# Mutations in a nanobody against a NUDIX domain protein

The nanobody covers a surface made mostly of loops on a NUDIX domain-containing protein from Cellvibrionaceae. Nonpolar side chains mix there with histidines and charges of both signs.

Target sequence: MDKACPVVLRNRENQLEILAFRHPLAGTQLVKGTIEPGEASFAASQRELFEEAGITLKAKDQLLKWQRRPDEPIWDIWVMEPGDHLPDCWDHYCEDDGGRLFHYFWHPLSLSTDSEWHPVFVDALTAIRETIVNTQHWRVK

Starting nanobody: QLQLVESGGGLVQAGGSMRLSCAASRNIENDPMGWHRQAPGKQRELVAKIIAGSPTYADSVKGRFTISRDNTKNTVYLQMNSLKVEDTAVYYCAAVDYSESKEYWGQGTQVTVSS

Predicted structure:
Amino acid sequence: MDKACPVVLRNRENQLEILAFRHPLAGTQLVKGTIEPGEASFAASQRELFEEAGITLKAKDQLLKWQRRPDEPIWDIWVMEPGDHLPDCWDHYCEDDGGRLFHYFWHPLSLSTDSEWHPVFVDALTAIRETIVNTQHWRVK
Amino acid sequence: QLQLVESGGGLVQAGGSMRLSCAASRNIENDPMGWHRQAPGKQRELVAKIIAGSPTYADSVKGRFTISRDNTKNTVYLQMNSLKVEDTAVYYCAAVDYSESKEYWGQGTQVTVSS
Repeated sequence: MDKACPVVLRNRENQLEILAFRHPLAGTQLVKGTIEPGEASFAASQRELFEEAGITLKAKDQLLKWQRRPDEPIWDIWVMEPGDHLPDCWDHYCEDDGGRLFHYFWHPLSLSTDSEWHPVFVDALTAIRETIVNTQHWRVK
Repeated sequence: QLQLVESGGGLVQAGGSMRLSCAASRNIENDPMGWHRQAPGKQRELVAKIIAGSPTYADSVKGRFTISRDNTKNTVYLQMNSLKVEDTAVYYCAAVDYSESKEYWGQGTQVTVSS
């Protein structure tokens, strides 16, 4: 039950930001979803981003394979095309969970998380941030 | 695959206290949990939620209500103190299964606050 996580980044006023959304009950999260049987993880990242956020971006680079705990799924985390052209925020209706309105916004990558962040996604964001910082390549691209 | 069953509702005098319980059919340690309420003719509203041990409350109940969980019993509680007539509603327990991002709801329990 491996997961795909499409990371969308933008550069705003010399600050790298990551796309996040707010679930009314479950708090702040990143887009993620199950990789289907026979599906490549980059394709799952593109599909999940369209389904959950309503946007179409291609996967560019595999950032990391991440496992929070030994008994939890492995996440294939992909950096998508840059999101600099996307709005500062928007709402997307997702039918899969009985119909919910997800509010999308940008989180400065260097900003610490508050108590509204889902704890699994706090850990994911930490791993993403560390990987991006250590490889500086993302800033040139 | 998650069942939620609320209990503890009923009739109570204004100024009184009541504790609602929400029993889950499995371990809920990593799942966000919440209480919502719906008064007659009104939309359902979030009353309290708890994410990773961090509670959040609606302004109308802050200081009067307390959400807590006991993971050894797979149970979430709502302690309601200083009850007011406007707290009268059906109270629903909700959870979000982190792994599948799926919401689960109980059937609700009626709380009636008499003057």

All structures and binding effects here are model predictions, and experiments might show otherwise. Numbering is sequential along each chain, not by an antibody scheme. Every mutation is made in the template, the leading nanobody so far, and compared with it.

## Round 1: leucine in place of Pro32

Q: What does leucine do at this CDR1 position?

A: The mutation is predicted to be deleterious. Proline rests against target Ala26 and His118. The variant cannot be placed reliably, so crowding by leucine is only a guess.

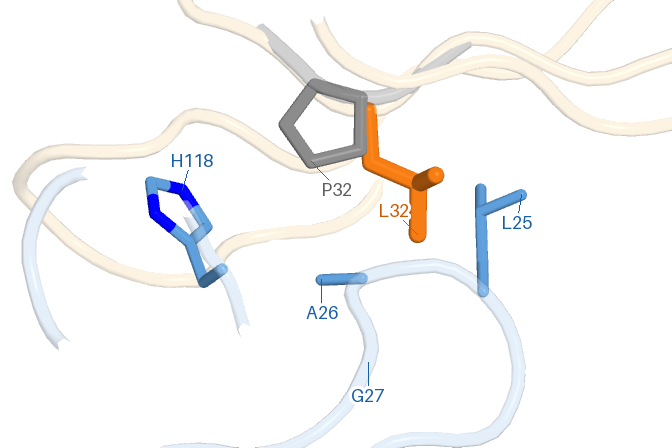
Leucine (orange) in place of Pro32 (gray), overlaid on the template's pose, with target Ala26 and His118 in blue. Each close-up shows one of several predicted models, with close polar atoms joined by dashes; only those that persist from model to model count as bonds in the text.

## Round 2: aspartate in place of Glu100

Q: Does shortening this CDR3 acid matter?

A: It is predicted to be neutral, and the template stays. Glutamate forms a salt bridge with target Lys3, while aspartate makes no lasting contact, suggesting that this bridge contributes little.

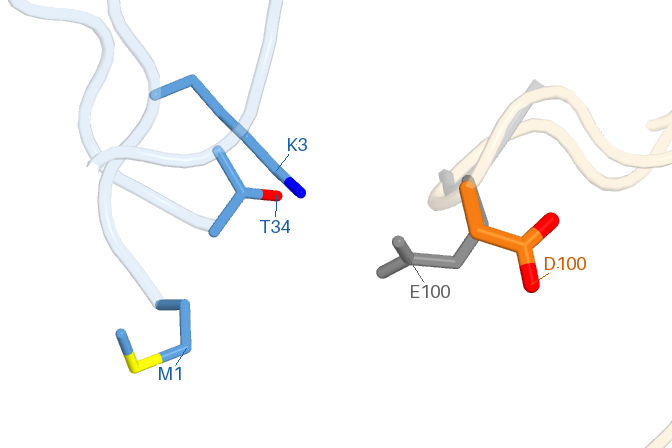
Aspartate in place of Glu100, with target Lys3 and Thr34.

## Round 3: histidine in place of Ile51

Q: How does histidine fare here in CDR2?

A: Predicted affinity decreases sharply. Isoleucine grazes target Leu25 to Gly27 and Ser115 to Pro119. A polar ring may fit poorly between these stretches, but no dependable pose supports an explanation.

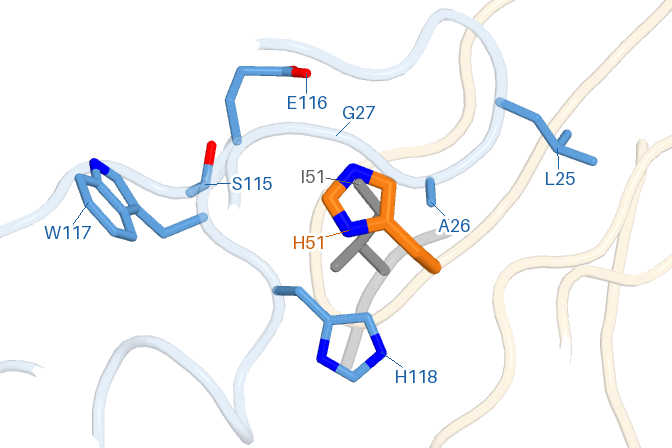
Histidine in place of Ile51, with target Ala26, Glu116 and His118.

## Round 4: leucine in place of Glu103

Q: What follows from removing this CDR3 charge?

A: Leucine is predicted to be tolerated, ranking about level, and is not adopted. It keeps a backbone hydrogen bond to target Asp97 and packing on target Arg100. The Arg100 salt bridge and a hydrogen bond to target His23 disappear, as does binder Thr56's bond to target Glu116. Relief of repulsion from Asp97 may offset these losses.

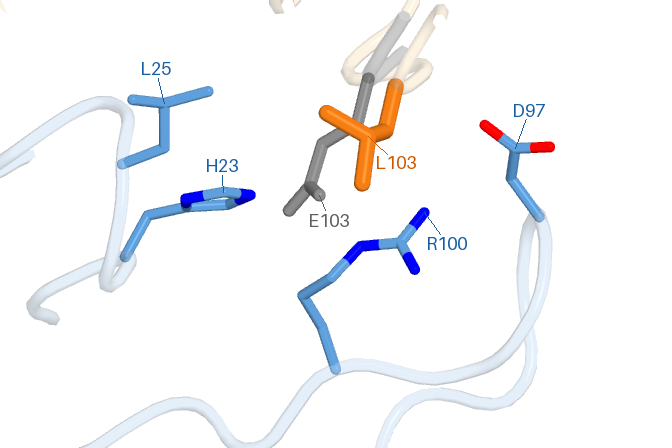
Leucine in place of Glu103, with target His23, Asp97 and Arg100.

## Round 5: tyrosine in place of Ser101

Q: What if this small CDR3 residue becomes aromatic?

A: The variant ranks worse. Serine only brushes target Lys32 and Asp97. Tyrosine may lack room, though its placement is too uncertain to tell.

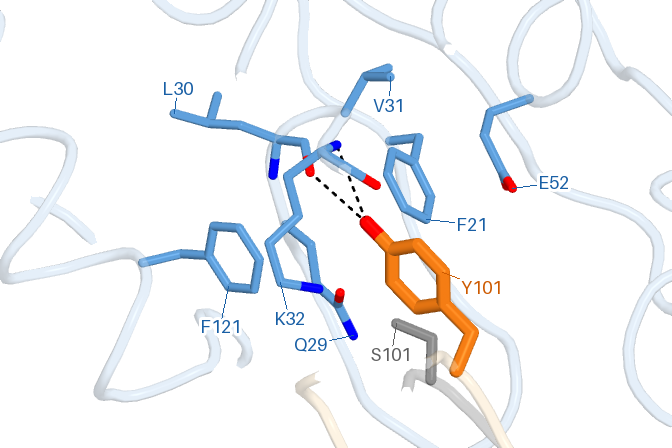
Tyrosine in place of Ser101, with target Gln29, Lys32 and Phe121.

## Round 6: arginine in place of Glu103

Q: What does reversing this charge do?

A: Computed binding goes down steeply. Glutamate pairs with target Arg100, which a long, positive side chain could repel or crowd. This is inference, since the variant has no reliable pose.

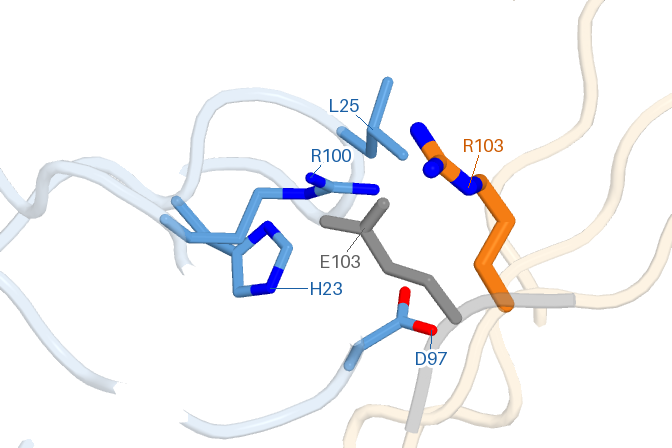
Arginine in place of Glu103, with target Asp97 and Arg100.

## Round 7: aspartate in place of Ser99

Q: How does another acid in CDR3 fare?

A: Predicted affinity increases, and Asp99 joins the template. Serine hydrogen-bonds to target Lys3 through the backbone. Aspartate makes a salt bridge with that lysine and a backbone hydrogen bond to target Lys32, so it probably suits this positive patch.

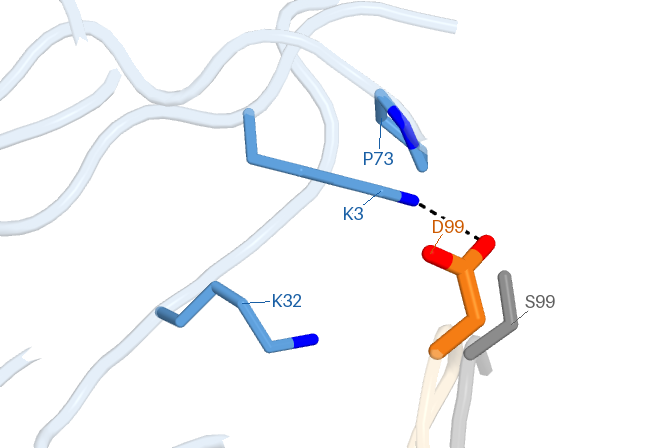
Aspartate in place of Ser99, with target Lys3 and Lys32.

## Round 8: tyrosine in place of Val96

Q: What does a larger side chain do here in CDR3?

A: It is predicted to be advantageous, and Tyr96 is carried forward. Valine touches target Leu25 and Ala26, whereas tyrosine spans target His23, Ala26 and Gln29. The broader packing apparently outweighs the loss of hydrogen bonds from binder Thr56 and Asp99 and of binder Glu100's salt bridge.

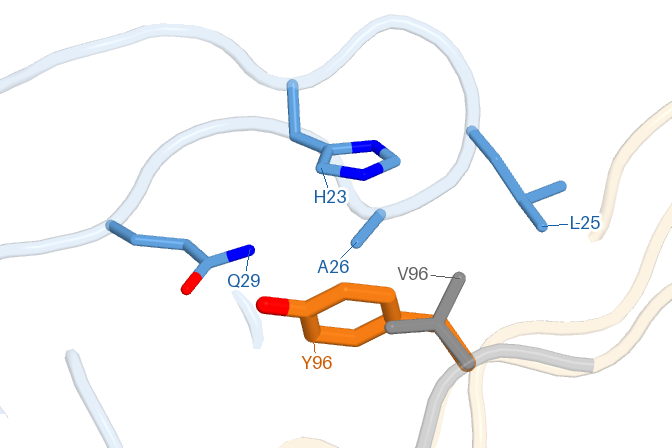
Tyrosine in place of Val96, with target His23, Ala26 and Gln29.

## Round 9: tyrosine in place of Glu103

Q: How does a phenol compare with the acid?

A: It ranks far worse. Tyrosine still hydrogen-bonds to target His23 and adds packing on target Leu25, but cannot form the salt bridge with target Arg100. Binder Ile51 and Ala52 also lose contact with target His118 and Pro119, suggesting that the ring shifts the nanobody.

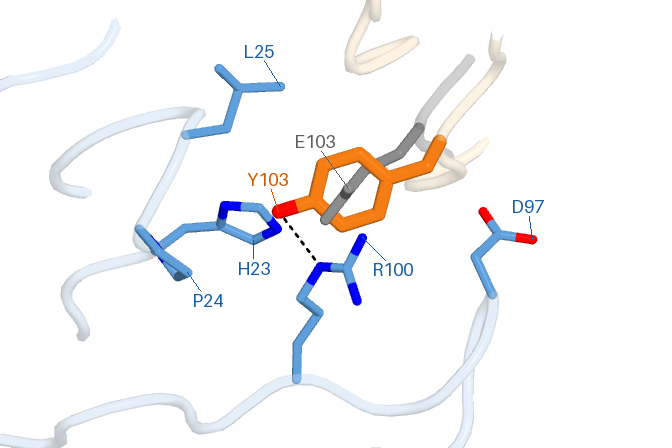
Tyrosine in place of Glu103, with target His23, Leu25 and Arg100.

## Round 10: glutamine in place of Pro32

Q: What does a flexible amide do here?

A: Computed binding goes down. Glutamine gains a hydrogen bond to target Leu25's backbone but gives up proline's contact with target His118. Binder Lys49 and Ile51 lose contacts along target Pro24 to Ala26, perhaps because the longer side chain holds that loop away.

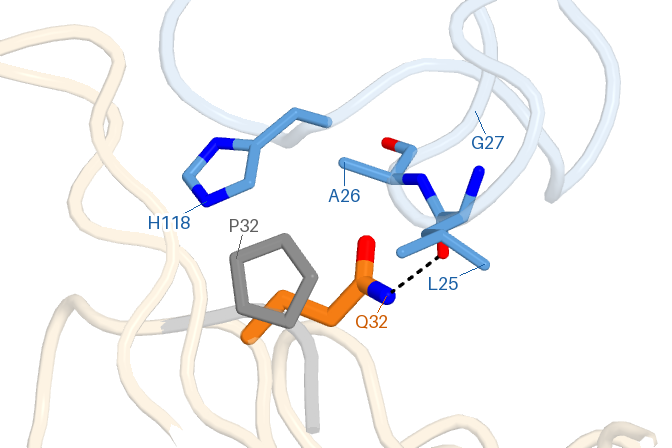
Glutamine in place of Pro32, with target Leu25, Ala26 and His118.

## Round 11: threonine in place of Tyr96

Q: What happens with a smaller hydroxyl-bearing residue?

A: The mutation is predicted to be severely damaging. Threonine touches target Ala26 but no longer reaches His23 or Gln29, and CDR2 loses packing too. New contacts from binder Asn30 and His36 apparently cannot make up for the ring.

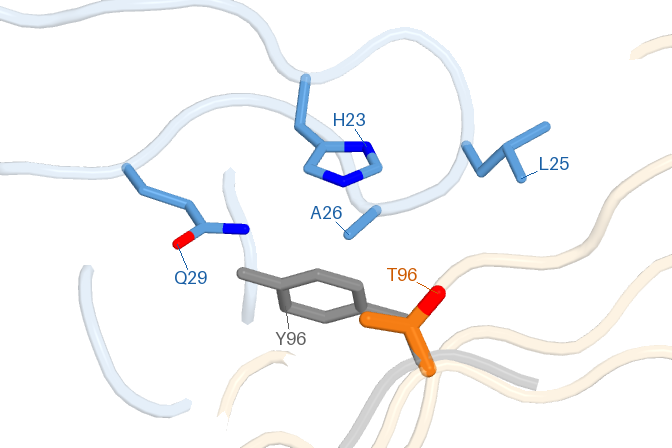
Threonine in place of Tyr96, with target His23, Ala26 and Gln29.

## Round 12: isoleucine in place of Lys49

Q: What if this CDR2 residue becomes nonpolar?

A: Predicted affinity decreases. Both residues lie against target Leu25, but only lysine bonds to target Pro24's backbone and pairs with target Glu116. Losing its amine is a likely cause, although contacts also shift elsewhere.

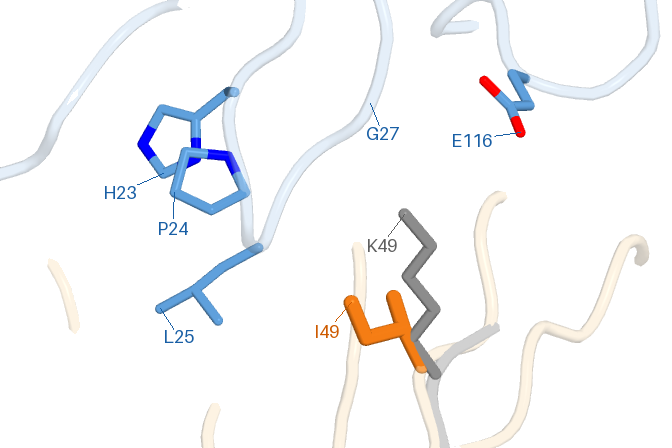
Isoleucine in place of Lys49, with target Pro24, Leu25 and Glu116.

## Round 13: histidine in place of Pro32

Q: How does an imidazole compare with proline's ring?

A: It is predicted to be strongly deleterious. Histidine keeps contact with target Ala26 and His118 and adds a hydrogen bond to Ala26's backbone. Yet binder Lys49 and Ile51 lose the same contacts as with glutamine, again suggesting excess bulk.

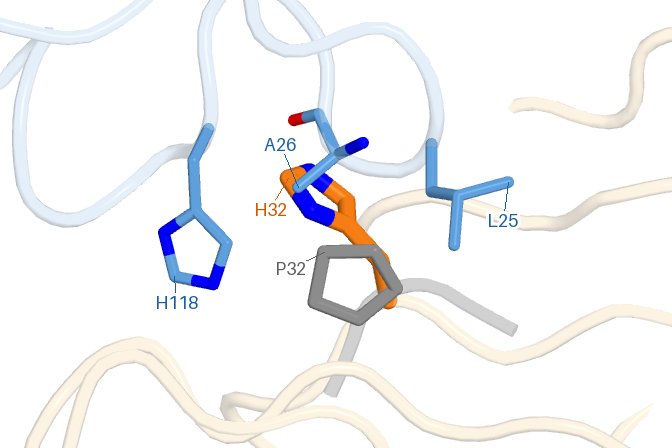
Histidine in place of Pro32, with target Ala26 and His118.

## Round 14: alanine in place of Pro32

Q: What does a lone methyl group do here?

A: Computed binding goes up greatly, and Ala32 enters the template. Alanine sits against target Leu25 and Ala26 instead of Ala26 and His118. Binder Tyr96 gains a hydrogen bond to target Gln29, while binder Glu103 loses its backbone bond to target Asp97. A small residue plausibly lets the target loop settle closer.

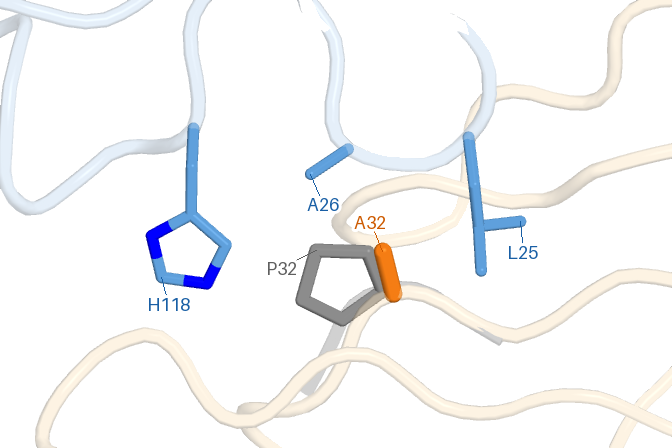
Alanine in place of Pro32, with target Leu25, Ala26 and His118.

## Round 15: phenylalanine in place of Glu103

Q: How does a nonpolar ring fare here?

A: The variant ranks far worse. Phenylalanine contacts target His23, Leu25 and Asp97 but forfeits the His23 hydrogen bond and the salt bridge with target Arg100. Binder Ala32 also parts from Leu25. Since leucine is tolerated on an earlier template, bulk may matter more than lost charge.

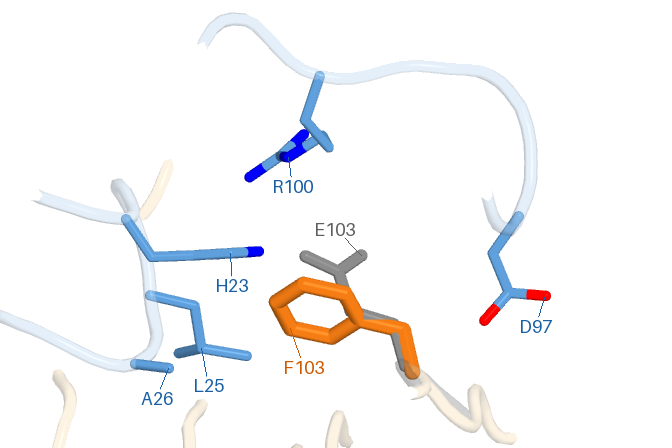
Phenylalanine in place of Glu103, with target His23, Leu25 and Arg100.

## What this target wants from a binder

The best design overall: QLQLVESGGGLVQAGGSMRLSCAASRNIENDAMGWHRQAPGKQRELVAKIIAGSPTYADSVKGRFTISRDNTKNTVYLQMNSLKVEDTAVYYCAAYDYDESKEYWGQGTQVTVSS

It carries Ala32, Tyr96 and Asp99, ranks far better than the start, and has a confidently predicted interface.

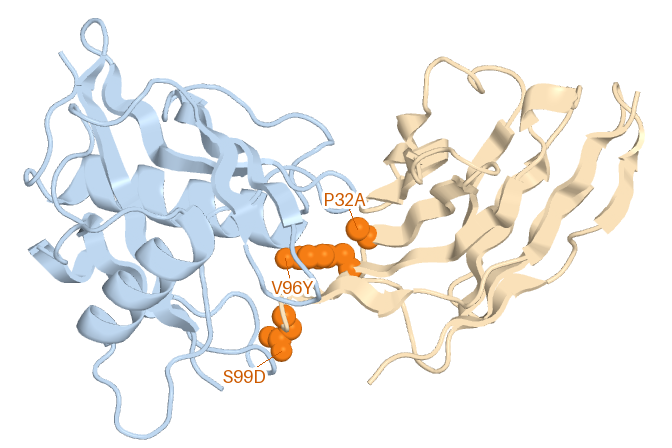
The final complex, with the target pale blue, the binder pale orange and side chains that differ from the start as orange spheres.

The predictions favor a close fit around the target loop bearing Leu25 and Ala26. On the binder, this means a small alanine at 32, nonpolar isoleucine at 51 and a tyrosine at 96 that reaches target His23 and Gln29. Binder Tyr98, never varied, adds packing against target His118 and Phe121.

They also favor matched charges: binder Lys49 with target Glu116, and binder Asp99 with target Lys3. Binder Glu103 pairs with target Arg100, though leucine ranks similarly in the starting design.

The substitutions to avoid in the binder, by these predictions, are larger residues at 32, histidine at 51, isoleucine at 49, threonine at 96, tyrosine at 101, and arginine or aromatic rings at 103.